The target is Immunity protein 53 from Hyphomicrobiales, or possibly one domain of it. Its site combines an acidic loop, neighboring strand residues and an aromatic patch that extends onto a helix.

Target sequence: MDLRWSINLLEDGAVVTQDGEYLGTWGIDESDAIYEFTPDGAADPLLCSGFVKFLCDHIKQWHSQQQSGGA

Starting nanobody sequence: QVQLVESGGGLVQPGGSLRLSCAASGSISGHLLVGWYRQAPGEQRESVASMPVNGIPEYADSVKGRFTISRDNAKNTVALQMNSLKPEDTAVYYCHALRRLRGKREYYWGQGTQVTVSS

Backbone model:
Amino acid sequence: MDLRWSINLLEDGAVVTQDGEYLGTWGIDESDAIYEFTPDGAADPLLCSGFVKFLCDHIKQWHSQQQSGGA
Amino acid sequence: QVQLVESGGGLVQPGGSLRLSCAASGSISGHLLVGWYRQAPGEQRESVASMPVNGIPEYADSVKGRFTISRDNAKNTVALQMNSLKPEDTAVYYCHALRRLRGKREYYWGQGTQVTVSS
């Protein structure tokens, strides 16, 4: 498993950090137009974008906020 | 139940400008994302600009610096200001919205407005 980026969107729908931490799932929505991220343990998607690259940026920002705000 | 209607398309010369508007016929309050997509003949539909709930605009590399997405929640409208238009911007432009209402995801597409950039 090559985890080259701080946030990696894998082909099987997994989202993992460079260090291998599993964050949740990603995929395209029912309209075939919007990419969505669902955090591990969540019932519904939390983040979305019309672009995969911006979805990845949103996940990175969200994950950073969780680390600084504690858990 | 919500209908999206695009307007503002037309024929324009290269270097010109157009402003597209997307009016919702019903409430789109609480929508998670609004966006503009385009499709040229024989090509797949592509995302042009989107604005997720955080309000920060996102653009395709091919239009960044030239196009500006905006929305007015009070008027239930989304706009796309297109400047420095090029022939490769020729396409049918669609507005799209995603909302969550009572736990249900609802997706809306407009019927499209033609933009033609030609001398």
């Amino acid at each position: 498993m090559d985890l080259r980026w701080s946030i990696n969107l894998l082909e099987d729908g997994a989202v993992v950090t460079q260090d291998g931490e599993y964050l949740g799932t990603w995929g395209i929505d029912e309209s075939d137009a919007i990419y969505e991220f669902t955090p591990d343990g969540a019932a519904d998607p939390l983040l979305c974008s019309g672009f995969v690259k911006f979805l990845c940026d949103h996940i990175k920002q969200w994950h950073s906020q969780q680390q600084s705000g504690g858990a | 139940q919500v209908q999206l209607v695009e307007s503002g398309g037309g024929l324009v010369q290269p270097g010109g400008s157009l402003r597209l508007s997307c009016a919702a016929s019903g409430s789109i309050s609480g929508h998670l994302l609004v966006g503009w997509y385009r499709q040229a003949p024989g090509e797949q539909r592509e995302s042009v600009a989107s604005m997720p709930v955080n309000g920060i605009p996102e653009y395709a590399d091919s239009v960044k610096g030239r196009f500006t997405i905006s929305r007015d929640n009070a008027k239930n409208t989304v706009a796309l200001q297109m400047n420095s238009l090029k022939p490769e911007d020729t396409a049918v432009y669609y507005c799209h919205a995603l909302r969550r209402l009572r736990g249900k995801r609802e997706y809306y597409w407009g019927q499209g407005t033609q933009v033609t950039v030609s001398s």

All structures and binding outcomes here are computed predictions, and none is an experimental measurement. Numbering is sequential along each chain and follows no antibody scheme. Substitutions are always in the binder, and each mutant is made from, and compared with, the best design so far.

At the start, binder Glu58 lies against the aromatic patch, binder Asp61 pairs with target Lys53, and framework residues Tyr37 and Trp109 rest on target Ala33. The binder's CDR3 loop reaches the acidic loop and target Ile34 and Glu36.

The first mutant is p.Tyr59Phe + p.His96Ser + p.Arg100Gln. Tyr59 grazes target Phe51, Lys53 and Phe54, His96 rests on target Ile34, and Arg100 has no stable partner. When these substitutions are applied, binding should persist about unchanged, and they are not kept. Ser96 leaves the interface, but binder Tyr107 now meets target Ile34, which may compensate.

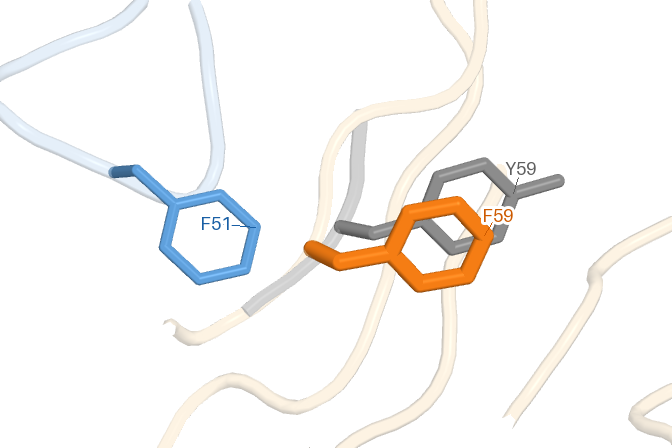
Substitution p.Tyr59Phe beside target Phe51, with the old side chain gray, the new one orange and the target blue. Dashes in these pictures mark polar contacts in a single prediction; the text goes by what most predictions agree on, which may be fewer bonds.

In p.Arg105Tyr + p.Tyr107Phe, the original arginine forms a salt bridge with target Glu36, while the tyrosine lies along target Asp29, Glu30 and Ser31 and hydrogen-bonds to Glu30. Following this change, the binder is predicted to bind more weakly, and it cannot be placed reliably. Removing a positive charge and a hydroxyl plausibly leaves this acidic surface short of polar partners.

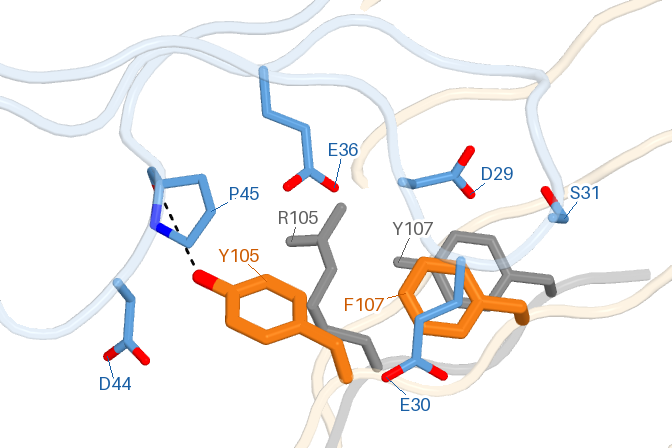
Substitutions p.Arg105Tyr + p.Tyr107Phe with target Asp29, Glu30, Ser31 and Glu36.

Mutant p.Glu58Met + p.His96Met replaces the histidine on target Ile34 and a glutamate that hydrogen-bonds to target Ser49 and His58 while lying against Phe51 and Phe54. Here, predicted binding suffers greatly. No dependable complex emerges, but methionine cannot reproduce the carboxylate's hydrogen bonds, which may explain part of the loss.

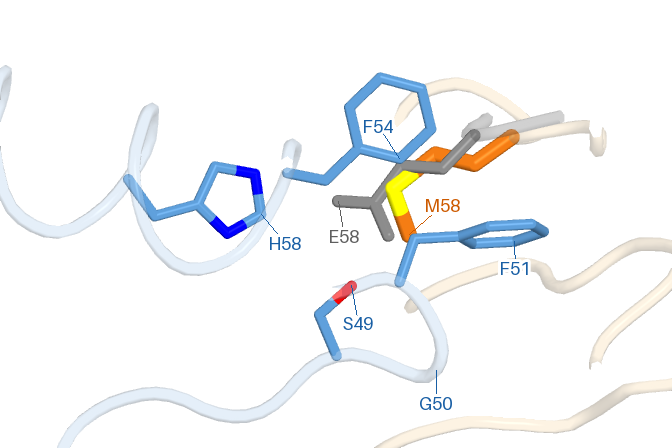
Substitution p.Glu58Met with target Ser49, Phe51, Phe54 and His58.

In p.Leu33Phe + p.Pro52Lys + p.His96Arg, the leucine contacts target Ile34, Cys48 and Ser49, the proline skims target Cys48 and His58, and the histidine meets target Ile34. Introducing these substitutions lowers predicted affinity and leaves the binding geometry uncertain. Larger side chains may crowd target Ile34, although the lysine could also contribute.

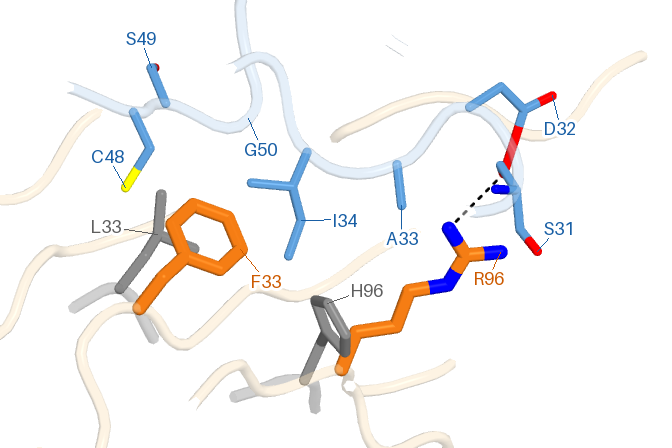
Substitutions p.Leu33Phe + p.His96Arg with target Ile34, Cys48 and Ser49.

Mutant p.Pro52Leu + p.Tyr59Val + p.Tyr107Thr alters light contacts around the aromatic patch and the tyrosine on the acidic loop. The predicted verdict is neutral, so the starting design stays. Leu52 settles against target His58, Thr107 meets target Asp32, and binder Arg100 pairs with target Glu36. These gains may offset the lost tyrosine contacts and the separation of binder Trp109 from target Ala33.

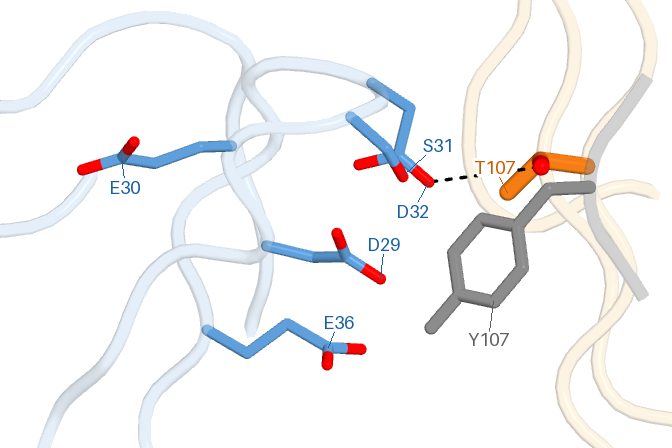
Substitution p.Tyr107Thr with target Asp29, Glu30, Ser31 and Asp32.

Mutant p.Leu33Met + p.Pro52Lys + p.Arg105Met changes the leucine and proline near target Cys48 and the arginine paired with target Glu36. When it is applied, contact with the target is expected to weaken. The modelled arrangement is unreliable, so the lost salt bridge and the recurring Lys52 are only candidate causes.

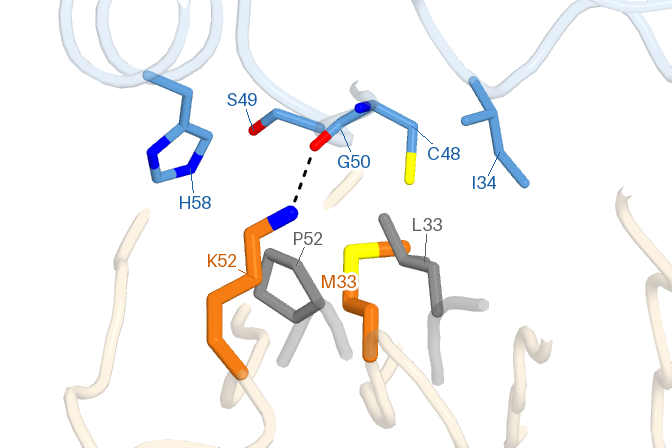
Substitutions p.Leu33Met + p.Pro52Lys with target Ile34, Cys48 and His58.

In p.Ser50Asp + p.Glu58Val, the serine lightly touches target Ser49, Gly50 and Phe51, beside the glutamate's contacts with the aromatic patch. Following these substitutions, modelled binding is weaker, with no well-defined placement. Valine's side chain cannot hydrogen-bond, and a carboxylate at binder position 50 apparently does not replace the one at 58.

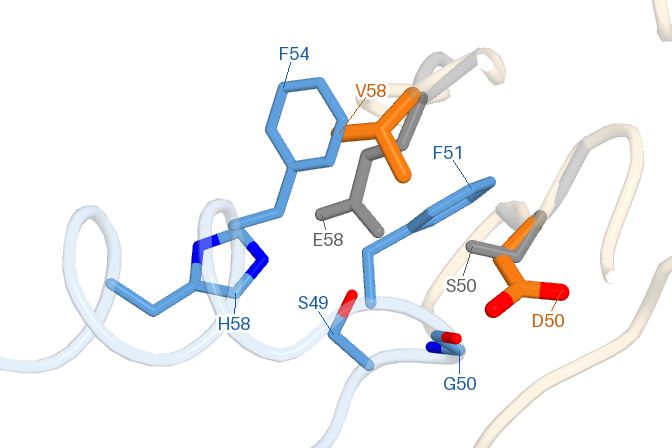
Substitutions p.Ser50Asp + p.Glu58Val, overlaid on the earlier design's pose, with target Ser49, Phe51 and His58.

Mutant p.Glu58Asp + p.Arg105Tyr shortens the partner of target Ser49 and His58 and replaces that of target Glu36. For this pair, predicted binding suffers severely, and the new contacts cannot be assigned. Aspartate keeps the charge but may lack the necessary reach, though the missing arginine confounds that reading.

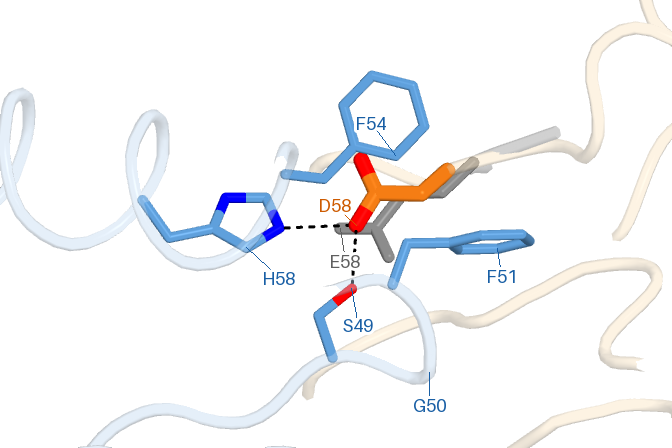
Substitution p.Glu58Asp with target Ser49, Phe51, Phe54 and His58.

In p.Leu32Ile + p.Pro52Tyr + p.Ile56Lys, the leucine grazes target Cys48, the proline grazes target Cys48 and His58, and Ile56 makes no lasting contact. Introducing this set raises predicted affinity, and it becomes the best design so far. Tyr52 hydrogen-bonds to the backbone of target Cys48 and fits against both that residue and His58. Ile32 and Lys56 add no contacts, so a tyrosine filling unused space is the likeliest explanation, although it is not tested alone.

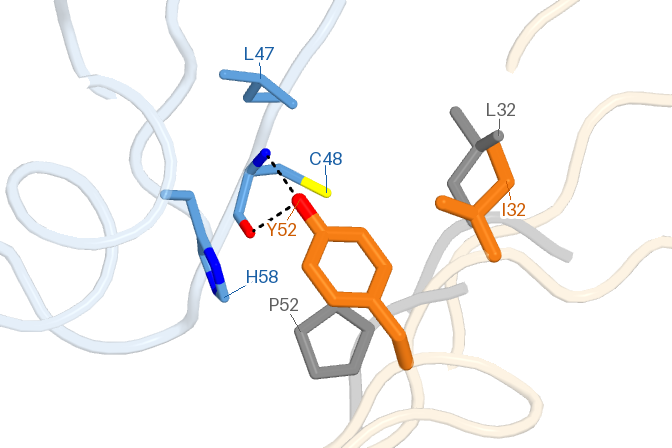
Substitutions p.Leu32Ile + p.Pro52Tyr with target Leu47, Cys48 and His58.

Mutant p.Leu101Val + p.Arg105Asn changes a leucine with no stable partner and the arginine that now touches target Pro45 as well as Glu36. The computed verdict is unfavorable. Val101 stays off the target, Asn105 only brushes the arginine's former partners, and binder His96 loses its hydrogen bond to target Ser31. Leaving target Glu36 without a positive partner probably matters.

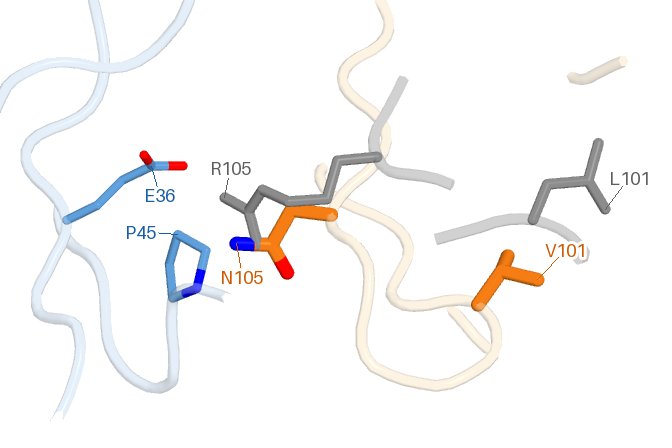
Substitutions p.Leu101Val + p.Arg105Asn with target Glu36 and Pro45.

Mutant p.Glu58Val + p.Tyr59Ser + p.Tyr107Leu replaces the glutamate on the aromatic patch, its loosely engaged neighbor, and the tyrosine against target Glu30 and Ser31. When it is applied, binding is expected to weaken sharply. No trustworthy placement results, perhaps because polar groups vanish from separate parts of the interface at once.

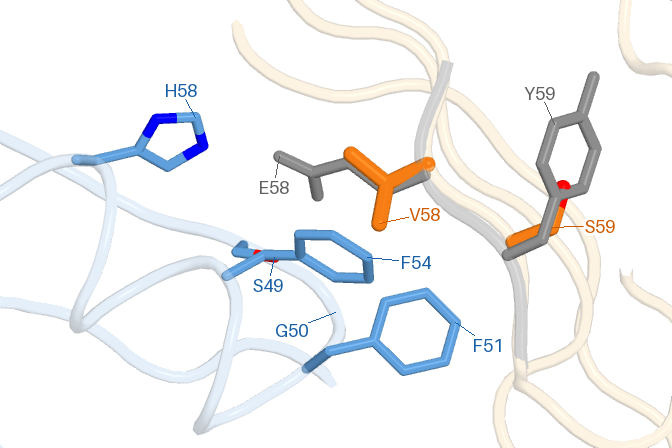
Substitutions p.Glu58Val + p.Tyr59Ser, overlaid on the earlier design's pose, with target Phe51, Phe54 and His58.

In p.Glu58Asp + p.Leu98Asn + p.Tyr107His, the original residues contact the target's aromatic patch, Ile34 and acidic loop, respectively. Following this change, the binder is predicted to bind far more weakly, in no clear orientation. The result again suggests that charge alone is insufficient at position 58, and a polar Asn98 may also suit target Ile34 poorly.

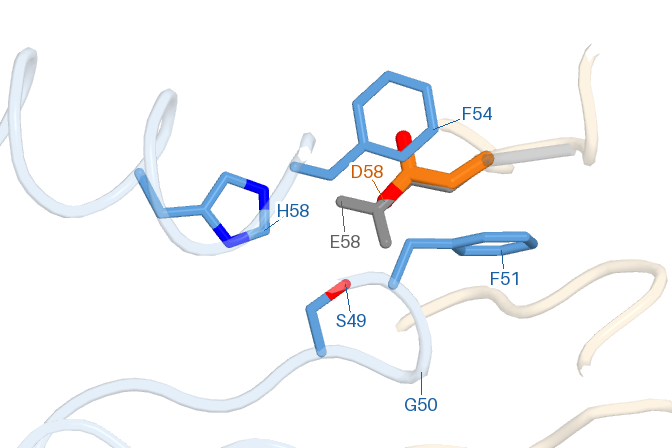
Substitution p.Glu58Asp beside target Ser49, Gly50, Phe51 and His58.

Mutant p.Tyr52Ile + p.Glu58Leu + p.Tyr59Trp changes the tyrosine and glutamate that meet target His58, plus a light contact with target Phe51 and Phe54. In this case, computed binding suffers heavily, and the complex is poorly defined. Isoleucine and leucine offer no side-chain hydrogen bonds, suggesting that hydrophobic bulk alone does not satisfy this patch.

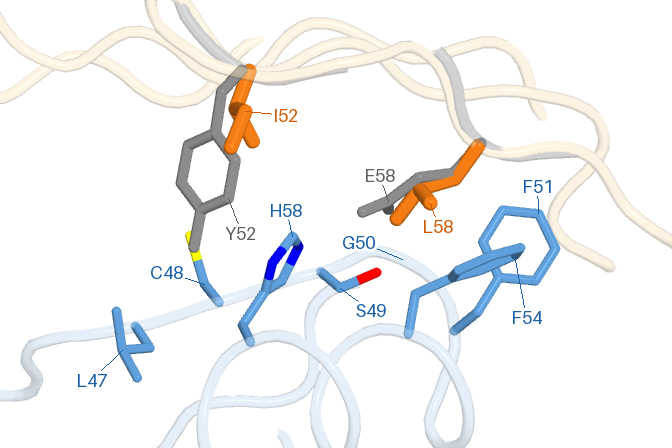
Substitutions p.Tyr52Ile + p.Glu58Leu, overlaid on the earlier design's pose, with target Cys48, Ser49 and His58.

In p.Gly30Ser + p.Leu98Phe, the glycine has no persistent contact and the leucine rests on target Ile34. Introducing the pair keeps predicted affinity about level, and it is not carried forward. Ser30 remains unengaged, and Phe98 keeps the contact with Ile34, which seems to accept either hydrophobic side chain. Binder Arg100 gains a salt bridge to target Glu36 without evident net benefit.

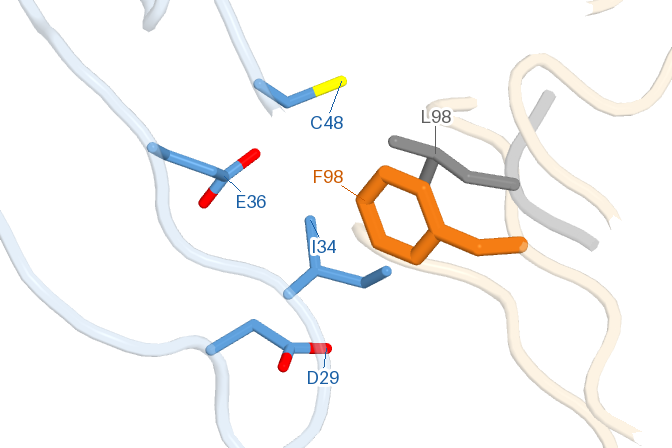
Substitution p.Leu98Phe with target Asp29, Ile34, Glu36 and Cys48.

Mutant p.Ser50Tyr + p.Glu58Leu replaces the serine skimming target Ser49, Gly50 and Phe51 and the glutamate bonded to target Ser49 and His58. The predicted verdict is strongly unfavorable, with no reliable structure to inspect. The glutamate's hydrogen bonds are necessarily lost, and tyrosine may be too large for position 50.

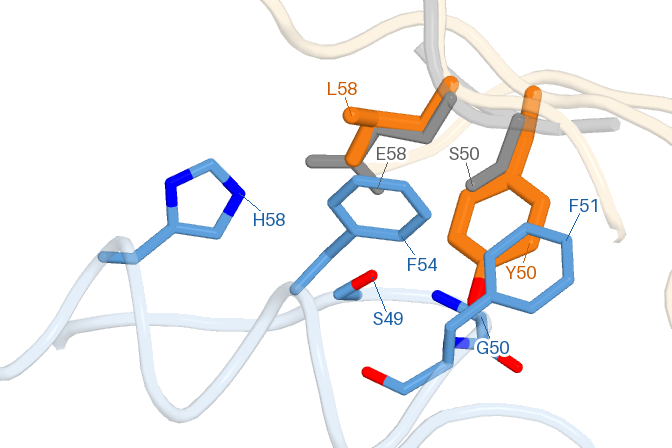
Substitutions p.Ser50Tyr + p.Glu58Leu, overlaid on the earlier design's pose, with target Ser49, Gly50 and Phe51.

In p.His31Phe + p.Lys104Arg + p.Tyr107His, only the tyrosine has steady contacts, with target Glu30 and Ser31. When these substitutions are applied, modelled binding weakens. Phe31 and Arg104 stay unengaged, while His107 hydrogen-bonds to target Asp29 and leans on Ile34. Binder His96 loses target Ser31 and binder Leu33 loses target Ser49, which may outweigh the new bond.

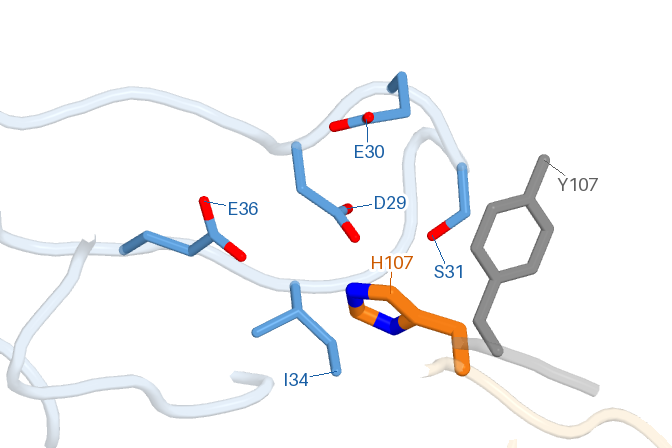
Substitution p.Tyr107His with target Asp29, Ser31 and Ile34.

Mutant p.Ser50Thr + p.Tyr59Asp alters residues that only brush the target, the serine at Ser49, Gly50 and Phe51 and the tyrosine at Phe51 and Phe54. Following this change, the binder is predicted to bind more strongly and becomes the best design so far. Thr50 hydrogen-bonds to the backbone of target Gly50 and sits against Gly50 and Phe51, while Asp59 remains peripheral. Threonine's extra methyl probably fills a small gap, though the aspartate may contribute.

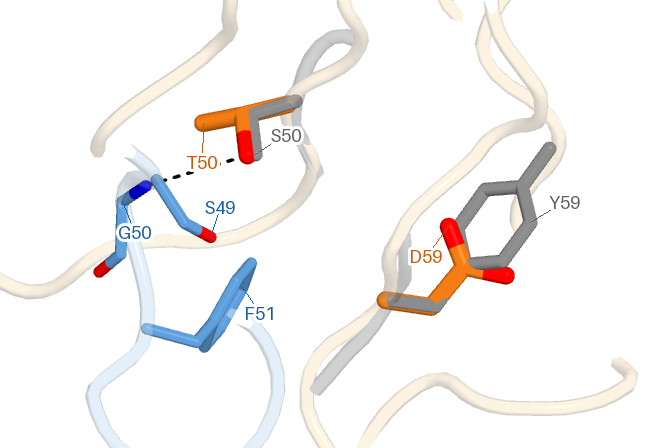
Substitutions p.Ser50Thr + p.Tyr59Asp with target Ser49, Gly50 and Phe51.

In p.Asp59Leu + p.Tyr107Glu, the aspartate grazes target Phe51 and Phe54, and the tyrosine lies on target Glu30 and Ser31. With this pair, predicted binding suffers. Leu59 remains marginal, and Glu107 hydrogen-bonds to target Ser31 but sits close to target Asp29, making charge repulsion a likely cause.

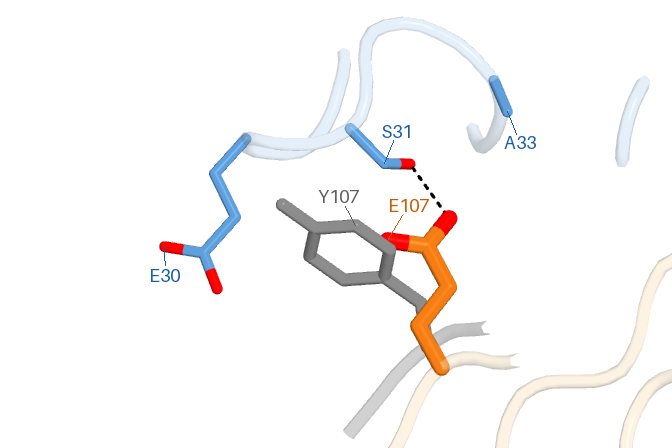
Substitution p.Tyr107Glu with target Glu30, Ser31 and Ala33.

Mutant p.Leu98Phe + p.Arg105Asn + p.Tyr107Asn replaces the leucine on target Ile34, the arginine on target Glu36 and Pro45, and the tyrosine on target Glu30 and Ser31. Introducing these substitutions raises predicted affinity, and all are kept. Phe98 stays on target Ile34, Asn105 hydrogen-bonds to target Asp29 and Glu36, and Asn107 to target Asp29 and Ser31. Binder Arg100 takes over the salt bridge to Glu36, which may explain why Asn105 fares better than it did alongside Val101. This polar network apparently outweighs reduced packing by binder Leu33 and the loss of Thr50's hydrogen bond.

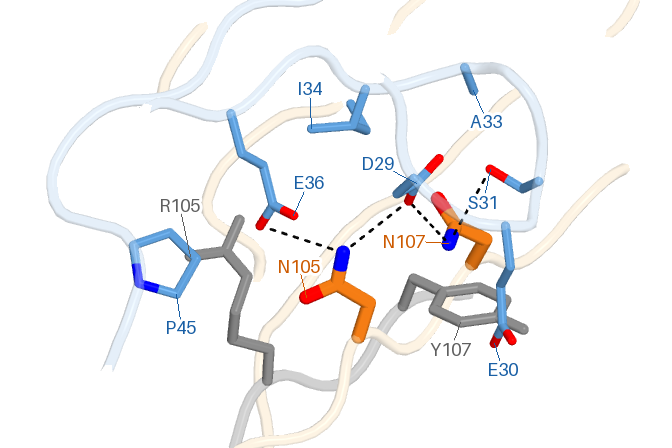
Substitutions p.Arg105Asn + p.Tyr107Asn with target Asp29, Ser31 and Glu36.

This mutant is the best design overall, carrying p.Leu32Ile + p.Ser50Thr + p.Pro52Tyr + p.Ile56Lys + p.Tyr59Asp + p.Leu98Phe + p.Arg105Asn + p.Tyr107Asn. It is predicted to bind far better than the start, with moderate confidence in the modelled interface.

Final sequence: QVQLVESGGGLVQPGGSLRLSCAASGSISGHILVGWYRQAPGEQRESVATMYVNGKPEDADSVKGRFTISRDNAKNTVALQMNSLKPEDTAVYYCHAFRRLRGKNENYWGQGTQVTVSS

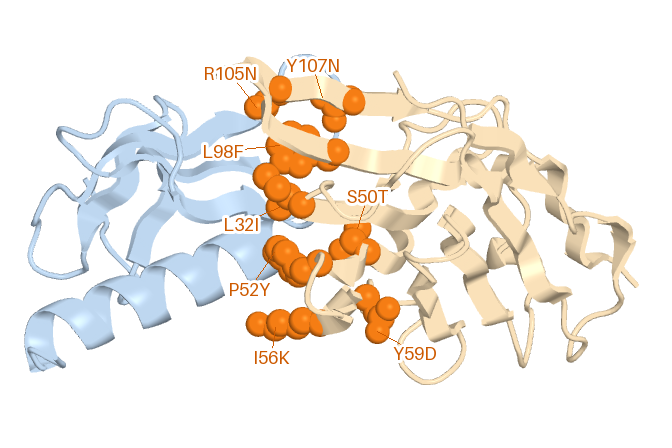
The final complex, with the target pale blue, the binder pale orange and side chains that differ from the start as orange spheres.

At the target's aromatic patch, the predictions favor keeping binder Glu58, which combines packing with hydrogen bonds to target Ser49 and His58. Every mutant replacing it fares worse, even with aspartate, although each also carries other substitutions. Nearby, they favor a compact threonine at position 50 against target Phe51 and a tyrosine at 52 reaching target Cys48 and His58. Binder Tyr37 and Trp109 on target Ala33, and binder Asp61 opposite target Lys53, also carry the interface but are never varied.

Around target Ile34, the predictions favor binder His96 and a hydrophobic leucine or phenylalanine at 98. On the acidic surface they favor neutral hydrogen-bonding side chains, asparagine at both 105 and 107, with a binder arginine still paired with target Glu36. As far as combined substitutions can show, they argue against a negative charge at 107, lysine at 52, a shorter or purely hydrophobic side chain at 58, and removing Arg105 when no other residue assumes its salt bridge.